The target is a putative surface protein with fasciclin (FAS1) repeats from Jannaschia, possibly a single domain of it: MTLKALGAELCLATPTSAASLAELVRADARLSLLAAALDAAGLTGTIAQEGRFTVYAPTDDAFAALRPGLFEALLAAENRAQLTELLRYHLDDRVLTTRDLPNRVIRVQTLLDKSRICLERRGDGMVVIDANGGMAQVTEADIRADNGVLHVIDRVLVPGGIPVCEDLAD

The starting binder is a nanobody of 118 residues: EVQLQESGGGLVQAGGSLRLSCAASGSVSSTDIMGWYRQAPGKQREVVAVIIFGGLLLYVDSVKGRFTISRDNAKNTVYLQMNSLKPEDTAVYYCNVAKDLQADSAEWGKGTLVTVSS

This is the structural model for those sequences.
């Protein structure tokens, strides 16, 4: 055994990776409700595993803006399926950074089956547009993890049909 | 603008049933989020049931298995079937419609009183 020197405590390879998306969400004080929701839905392991993911992360303020009692109802065990679908709508199994965005609106898939969001560059910023035309501003983009990228958003995304992104301009 | 009209409230004995209706007029889409809230005397308005994500149903724990929300898109009407009613279900029931889950985007009805006697 090459570890015969373990009497000298241990031999470790140096880590080559940063924190996972799960670790970043848990560590960010703005994202405590998202962390709790992911745990309740059983999705924390999904964004902890090796892979390539994007997380659109609503802040605690974004959850606080929901209709009264709605977030508490979503956390109830009986509503876990609905919570899971809501949270999967905020996830993508690809890495999508702001540098990956063309200078036009694009429609991309999420981890919620048959769902889409639209991504639009707006000046130096970016918005995420949900199936119902709700616009979430990305307040901090491109936070890197070892398994993907985190974008902090100011609004909870609402699933629905496939969005018509072109109809959101006046 | 959306206008909401609730009906079907009334007095019922514990264990009984009521069916609430909420007719929406104006610009209402089949993808709009519709729901029922209630407010008991001295309490804050609380969620009862919501149709979200184009048909997914969300219920507060205290009514699960007893209440059923449904929607007739052709009539722009949402219903709340309330079975096995308890005195603690006594409240004014409000219907709402919204484009999203945010508090400030919802349109509310005037409410219908449900009284459950013991």
């Amino acid at each position: 055994m090459t570890l015969k020197a373990l009497g000298a405590e241990l031999c470790l390879a140096t880590p080559t990776s940063a924190a996972s998306l799960a670790e970043l969400v848990r560590a960010d004080a703005r994202l405590s409700l998202l962390a709790a929701a992911l745990d309740a839905a059983g999705l924390t392991g999904t964004i902890a595993q090796e892979g390539r993911f994007t997380v659109y992360a609503p802040t605690d303020d974004a959850f606080a803006a929901l209709r009264p009692g709605l977030f508490e109802a979503l956390l109830a065990a009986e509503n876990r399926a609905q919570l899971t679908e809501l949270l999967r709508y905020h996830l993508d199994d690809r890495v999508l950074t702001t540098r990956d965005l063309p200078n036009r609106v694009i429609r991309v898939q999420t981890l919620l089956d048959k769902s889409r969001i639209c991504l639009e560059r707006r000046g130096d910023g970016m918005v995420v547009i949900d199936a119902n035309g709700g616009m979430a501003q990305v307040t901090e983009a491109d936070i890197r993890a070892d398994n993907g990228v985190l974008h902090v958003i100011d609004r909870v995304l609402v699933p629905g049909g496939i969005p018509v992104c072109e109809d959101l301009a006046d | 603008e959306v206008q909401l009209q609730e009906s079907g409230g009334g007095l019922v004995q514990a264990g009984g049933s009521l069916r609430l209706s909420c007719a929406a007029s104006g610009s209402v889409s089949s993808t709009d989020i519709m729901g029922w809230y209630r407010q008991a005397p001295g309490k804050q308005r609380e969620v009862v049931a919501v149709i979200i994500f184009g048909g997914l149903l969300l219920y507060v724990d205290s009514v699960k298995g007893r209440f059923t929300i449904s929607r007739d898109n052709a009539k722009n009407t949402v219903y709340l079937q309330m079975n096995s009613l308890k005195p603690e279900d006594t409240a004014v029931y409000y219907c709402n419609v919204a484009k999203d889950l945010q508090a400030d985007s919802a349109e509310w009805g005037k409410g219908t009183l449900v009284t459950v006697s013991s």

The site combines helical target residues, including Leu70, Leu74, Gln82, Glu85 and Leu86, with loops that carry Arg67, Asn79, Arg155, Val158 and Pro159. The nanobody meets it with CDR2, CDR3 and a few framework residues. Numbering runs sequentially along each chain and follows no antibody scheme.

All structures and effects here are computed, not measured, and each outcome comes from comparing predicted interfaces. Every mutant is built on the baseline, the best design up to that point, and judged against it.

The first mutant has phenylalanine in place of the binder's Leu58, a CDR2 residue resting on the target's Leu70 and Leu74. Predicted binding is weaker, and leucine stays. The model cannot place this mutant with confidence, so there are no new contacts to interpret. A rigid ring may fit this hydrophobic surface less well than a branched aliphatic chain.

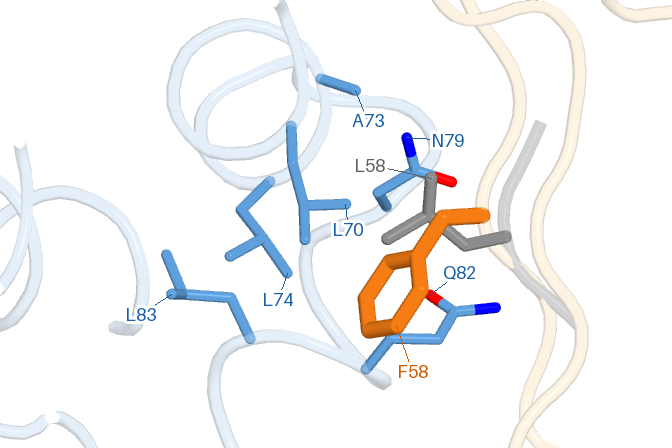
Phenylalanine in place of binder Leu58 near target Leu70 and Leu74, with the old side chain gray, the new one orange and target residues blue, as in all the close-ups. The close-ups each come from a single predicted structure, whose polar contacts are dashed; only those that persist from model to model count as bonds in the text.

Two CDR3 substitutions come together: tryptophan in place of Lys99 and threonine in place of Asp100. The lysine only grazes the target's Asn132, while the aspartate forms a salt bridge with target Arg155, touches Val158 and hydrogen-bonds through its backbone to Arg67. The pair ranks worse and is dropped. No reliable binding mode emerges. Either the added bulk or the missing acid could be responsible.

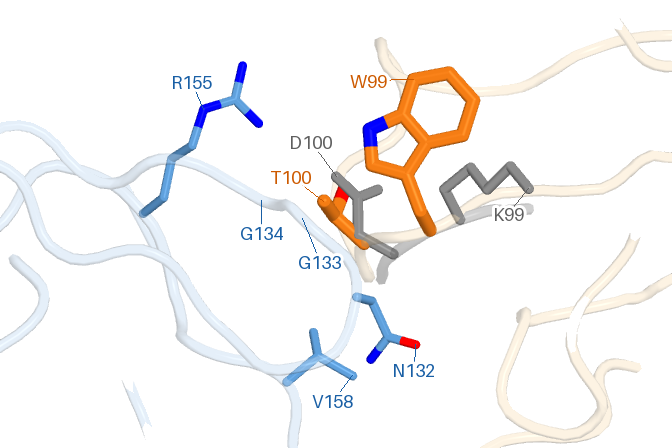
Tryptophan and threonine in place of binder Lys99 and Asp100, with target Asn132, Arg155 and Val158.

Serine in place of the binder's Gly55 alters a CDR2 position with no consistent target contact. By the model, this mutant is less likely to bind, so glycine remains. Its placement is uncertain, and contacts do not explain the loss. The loop may need a backbone conformation that glycine adopts more easily.

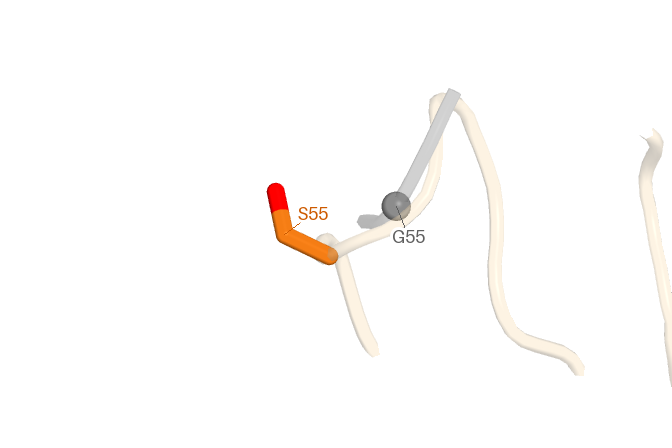
Serine in place of binder Gly55, with no target residue close enough to be drawn.

In CDR1, glutamate goes in place of Ile33, which only brushes the target's Arg67 and Val158. The substitution is predicted to stabilize the complex, and this mutant becomes the baseline. Glu33 forms a salt bridge with target Arg67, and the binder's framework Tyr37 gains a hydrogen bond to the same arginine. The likely benefit is that an underused hydrophobic side chain gives way to a partner for a nearby positive charge.

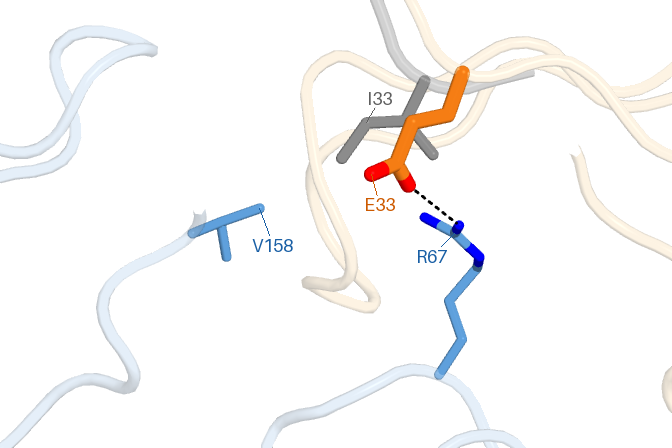
Glutamate in place of binder Ile33, with target Arg67 and Val158.

Tyrosine in place of the binder's Leu56 puts a ring where CDR2 lies against the target's Gln82 and Glu85. Predicted binding is essentially unchanged, and the baseline keeps leucine. The tyrosine retains both contacts and adds a hydrogen bond to Glu85. That bond may do little more than replace one the glutamate could make with water.

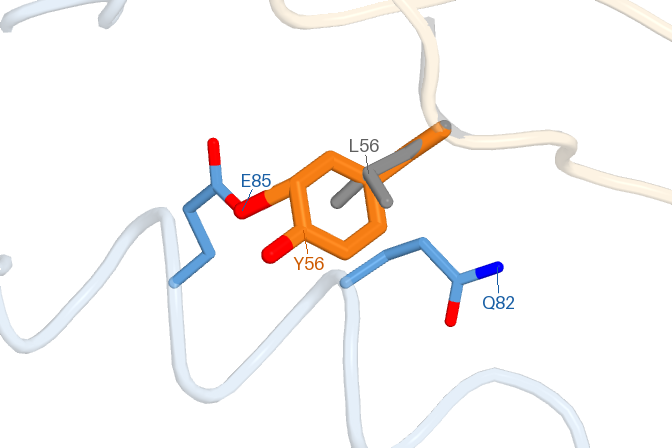
Tyrosine in place of binder Leu56, with target Gln82 and Glu85.

The next mutant has histidine in place of Gln102 in CDR3. The glutamine lies against target Arg155, hydrogen-bonds to the backbone of Val156, and uses its own backbone to bond to Arg67. Histidine gives a better predicted binder and joins Glu33 in the baseline. It keeps the bond to Val156, adds one to Arg155, and packs against both residues and target Leu66. The binder's Asp104 also gains a salt bridge with Arg155, and its Asn96 a hydrogen bond to Arg67. A flat, polar ring probably fills this spot more fully while preserving hydrogen bonding.

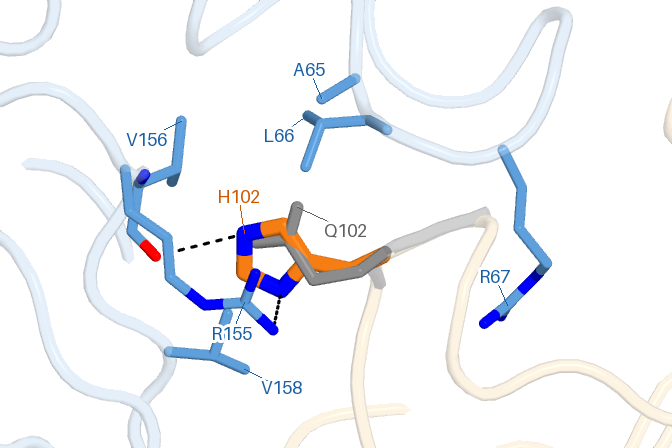
Histidine in place of binder Gln102, with target Leu66, Arg67, Arg155 and Val156.

Tyrosine in place of Ala98 enlarges a CDR3 residue that has only marginal contact with the target's Arg67. The mutant ranks much worse and is set aside. The ring does reach target Arg67 and Pro68, but the binder's Val47, Ile52 and Phe53 lose contact with target Gly69, Gln82 and Glu85, respectively. The extra bulk seems to push the binder out of its former seat.

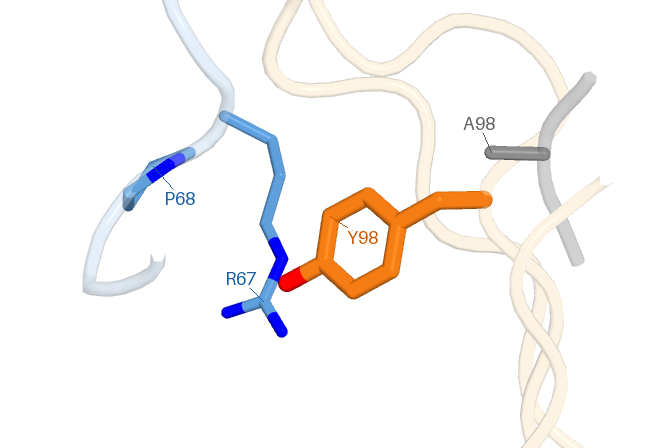
Tyrosine in place of binder Ala98, with target Arg67 and Pro68.

Another mutant carries tyrosine in place of the binder's Leu58, which in this baseline sits on the target's Ala73 and Leu74. Predicted binding is far weaker, and leucine is retained. The tyrosine touches Ala73 but not Leu74, and the surrounding contacts rearrange, with binder Tyr37 turning from target Arg67 to Pro68. Together with the phenylalanine result, this suggests that the helix surface accommodates an aromatic ring here poorly.

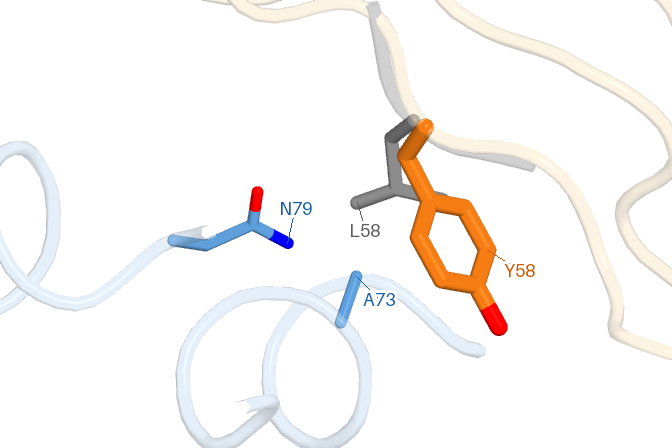
Tyrosine in place of binder Leu58, with target Ala73 and Asn79 and the old binder laid onto the new pose.

Glutamate in place of Phe53 changes a CDR2 residue that spans the target's Gln82, Glu85, Leu86, Val158 and Pro159. It is predicted to destabilize the complex severely and is not kept. The glutamate only skims target Pro159 and Gly160, and the binder's Leu56 loses its contact with Glu85. Losing the ring's broad packing is the probable cause, perhaps compounded by putting an acid near Glu85.

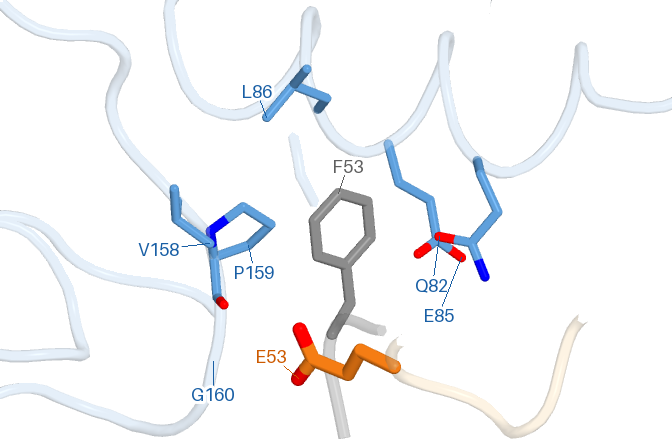
Glutamate in place of binder Phe53, with target Glu85, Leu86, Val158, Pro159 and Gly160.

The binder's Leu101, in CDR3, nestles among the target's Leu70, Leu86 and Val158 and makes a main-chain hydrogen bond with the backbone of Arg67. With arginine in its place, the design is much less likely to bind, by the model, so the baseline stands. The prediction settles on no dependable arrangement. A long, charged side chain is presumably costly to bury among these hydrophobic residues.

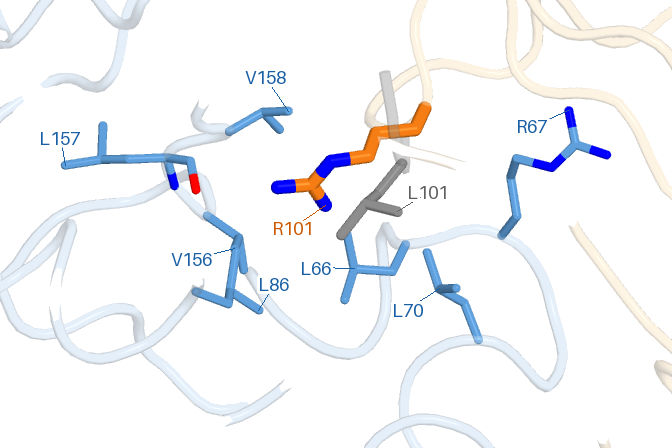
Arginine in place of binder Leu101, with target Arg67, Leu70, Leu86 and Val158.

Glutamate in place of the same Leu101 brings the opposite charge to the target's Leu70, Leu86 and Val158. This is a far poorer predicted binder and is discarded. The backbone bond with target Arg67 survives, as do contacts with Leu70 and Val158, but Leu86 is no longer reached. The binder's Asp100 also loses its bond to Arg67. The pocket appears to disfavor charge of either sign.

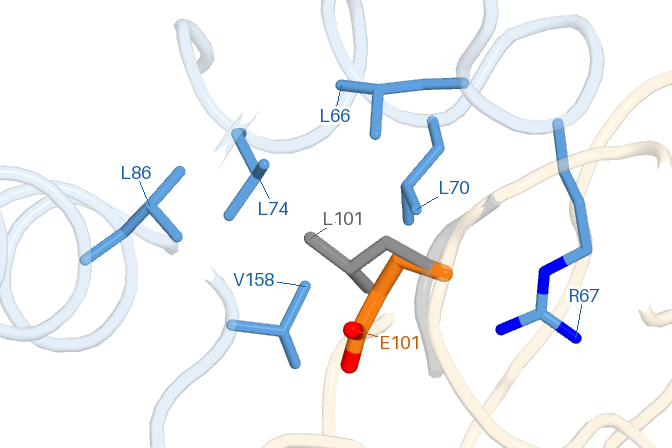
Glutamate in place of binder Leu101, with target Arg67, Leu70, Leu86 and Val158.

Glutamine goes in place of Tyr59, a CDR2 residue whose backbone hydrogen-bonds to the target's Asn79. The mutant ranks about level with the baseline, which keeps tyrosine. Glutamine makes the same bond. Because the contact belongs to the main chain, the side chain's identity probably matters little.

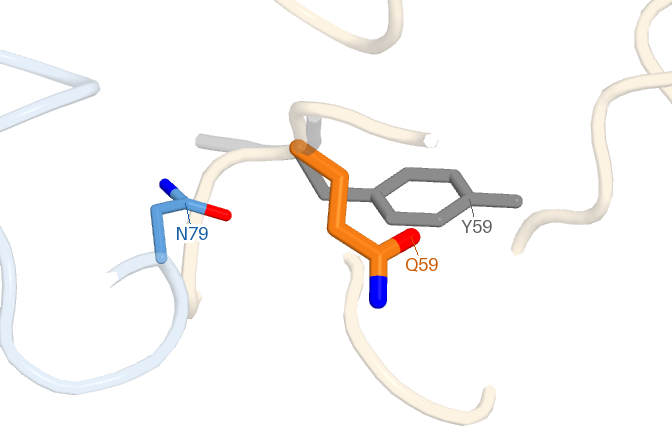
Glutamine in place of binder Tyr59, with target Asn79.

Tyrosine in place of the binder's Glu33 is combined with methionine in place of its Leu101. The glutamate pairs with target Arg67, and the leucine occupies the pocket of Leu70, Leu86 and Val158. Predicted binding is much weaker, and neither substitution is carried forward. Methionine keeps the pocket contacts and adds target Leu66, whereas tyrosine makes only glancing contacts and cannot form the salt bridge. That lost charge pair is a plausible cause, but methionine is not tested alone and may share the responsibility.

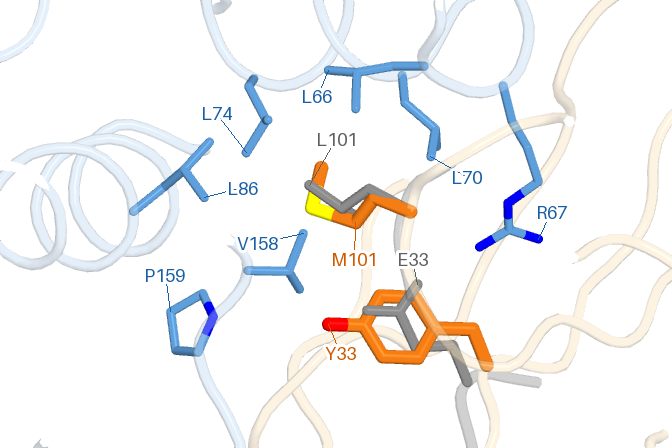
Tyrosine and methionine in place of binder Glu33 and Leu101, with target Arg67, Leu70, Leu86 and Val158.

Valine in place of the binder's Phe53 puts a smaller hydrophobic group at the position bridging the target's Gln82, Glu85, Leu86, Val158 and Pro159. It ranks far worse, leaving phenylalanine in the baseline. Like glutamate before it, valine makes only faint contact with target Pro159 and Gly160. Hydrophobicity alone seems insufficient without the ring's reach and area.

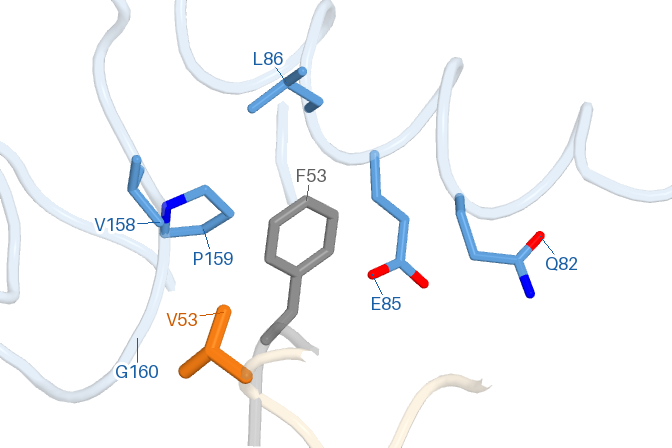
Valine in place of binder Phe53, with target Leu86, Val158, Pro159 and Gly160.

Proline is tried in place of the binder's His102, which packs against the target's Leu66, Arg155 and Val156 and hydrogen-bonds to the latter two. The substitution is predicted to destabilize the complex greatly, and histidine stays. The model finds no convincing way to dock this mutant. Proline lacks the polar side chain shared by histidine and glutamine, and it may also distort the CDR3 backbone.

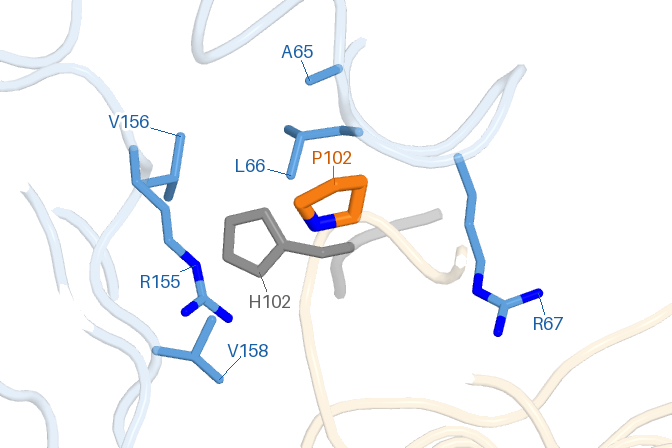
Proline in place of binder His102, with target Leu66, Arg155 and Val156.

A double mutant has glutamine in place of Leu57 in CDR2 and glutamate in place of Asn96 in CDR3. The leucine's backbone hydrogen-bonds to target Gln82, and the asparagine bonds to target Arg67. Predicted binding is about the same, so the baseline is unaltered. Gln57 keeps the backbone bond and Glu96 forms a salt bridge with Arg67, while the binder's Tyr37 loses its bond to that arginine. With binder Glu33 already paired to Arg67, another acid may add little, although the two substitutions could also offset each other.

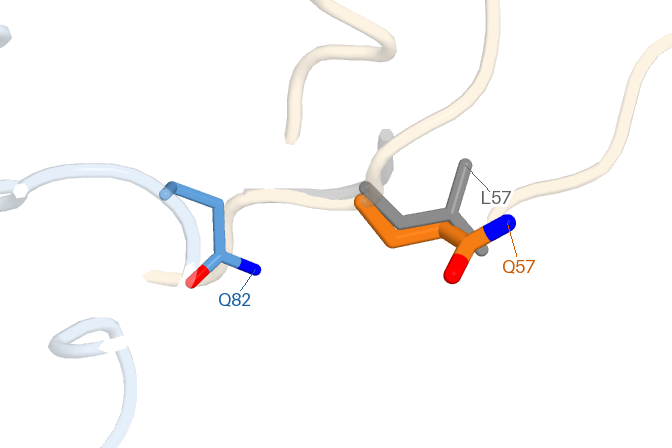
Glutamine in place of binder Leu57, with target Gln82.

Arginine in place of Gly54 in CDR2 comes with threonine in place of Ser105 in CDR3. The glycine has no lasting target contact, and the serine just grazes target Arg67. Predicted binding is stronger, and both substitutions enter the baseline. Arg54 forms a salt bridge with target Glu85, lies against Leu112 and Pro159, and hydrogen-bonds to the backbone of Asp113. Thr105 makes no consistent contact, and the binder's Asp100 loses its salt bridge with target Arg155. The contacts suggest that the arginine helps by extending the interface, but no mutant separates its effect from the threonine's.

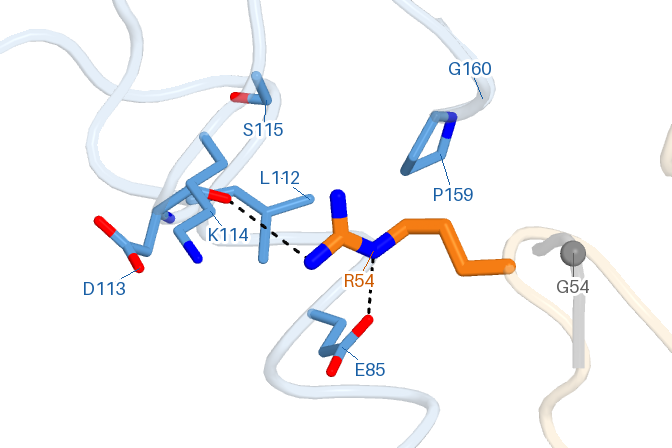
Arginine in place of binder Gly54, with target Glu85, Leu112, Asp113 and Pro159.

Valine in place of the binder's Leu101 shortens the side chain lying among the target's Leu70, Leu86 and Val158, beside the backbone link to Arg67. The result is a much poorer predicted binder, and leucine is kept. Valine preserves that link and touches target Leu66 and Leu70, but falls short of Leu86 and Val158. The binder's Arg54 also loses its contacts with target Leu112, Asp113 and Pro159. The pocket seems to require enough length as well as a nonpolar side chain.

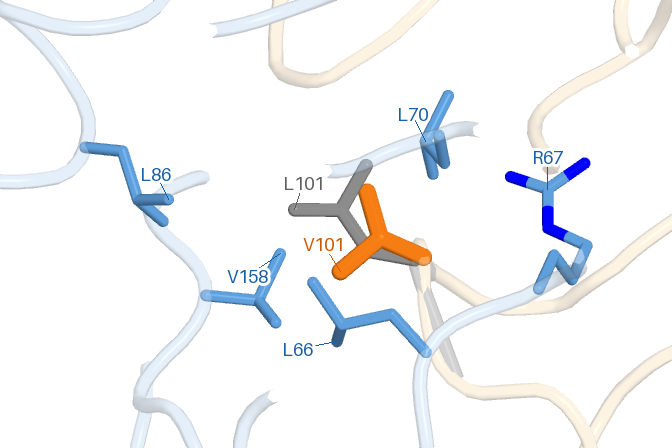
Valine in place of binder Leu101, with target Leu66, Leu70, Leu86 and Val158.

The best design overall carries Glu33, Arg54, His102 and Thr105. It ranks far better than the starting nanobody, and its interface is predicted with confidence, although real binding remains untested.

Its sequence is: EVQLQESGGGLVQAGGSLRLSCAASGSVSSTDEMGWYRQAPGKQREVVAVIIFRGLLLYVDSVKGRFTISRDNAKNTVYLQMNSLKPEDTAVYYCNVAKDLHADTAEWGKGTLVTVSS

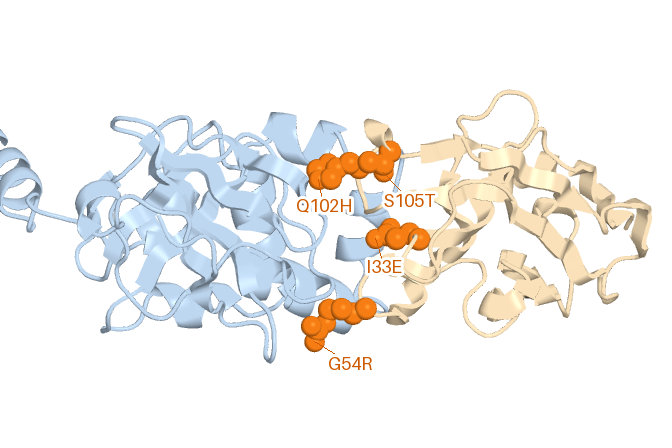
The whole final complex, with the target pale blue, the binder pale orange and the side chains that differ from the start as orange spheres.

The predictions favor a hydrophobic center with closely fitting side chains. The binder's Leu101 fills the pocket of target Leu70, Leu86 and Val158, and its Phe53 covers target Leu86, Val158 and Pro159. Charged or shorter replacements at either position sharply weaken predicted binding. Against the target's Ala73 and Leu74, binder position 58 does better with leucine than with either aromatic residue tried.

Around that center, the predictions favor complementary polar groups. These are an acid at binder position 33 for target Arg67, and histidine at binder position 102 for target Arg155 and Val156, with binder Asp104 pairing with Arg155. Arginine at binder position 54 suits target Glu85 and the loop around Asp113, though it is tested only alongside Thr105.

The binder's backbone matters too, since CDR3 hydrogen-bonds along target Ala65 and Arg67, and CDR2 to target Asn79 and Gln82. The predictions argue for keeping binder position 98 small, retaining Gly55, avoiding proline at 102, and not replacing Lys99 and Asp100 together with tryptophan and threonine. Binder positions 56 and 59, and 57 and 96 as a pair, tolerate the changes tried without a predicted gain, so an added hydrogen bond or salt bridge does not by itself make a better design.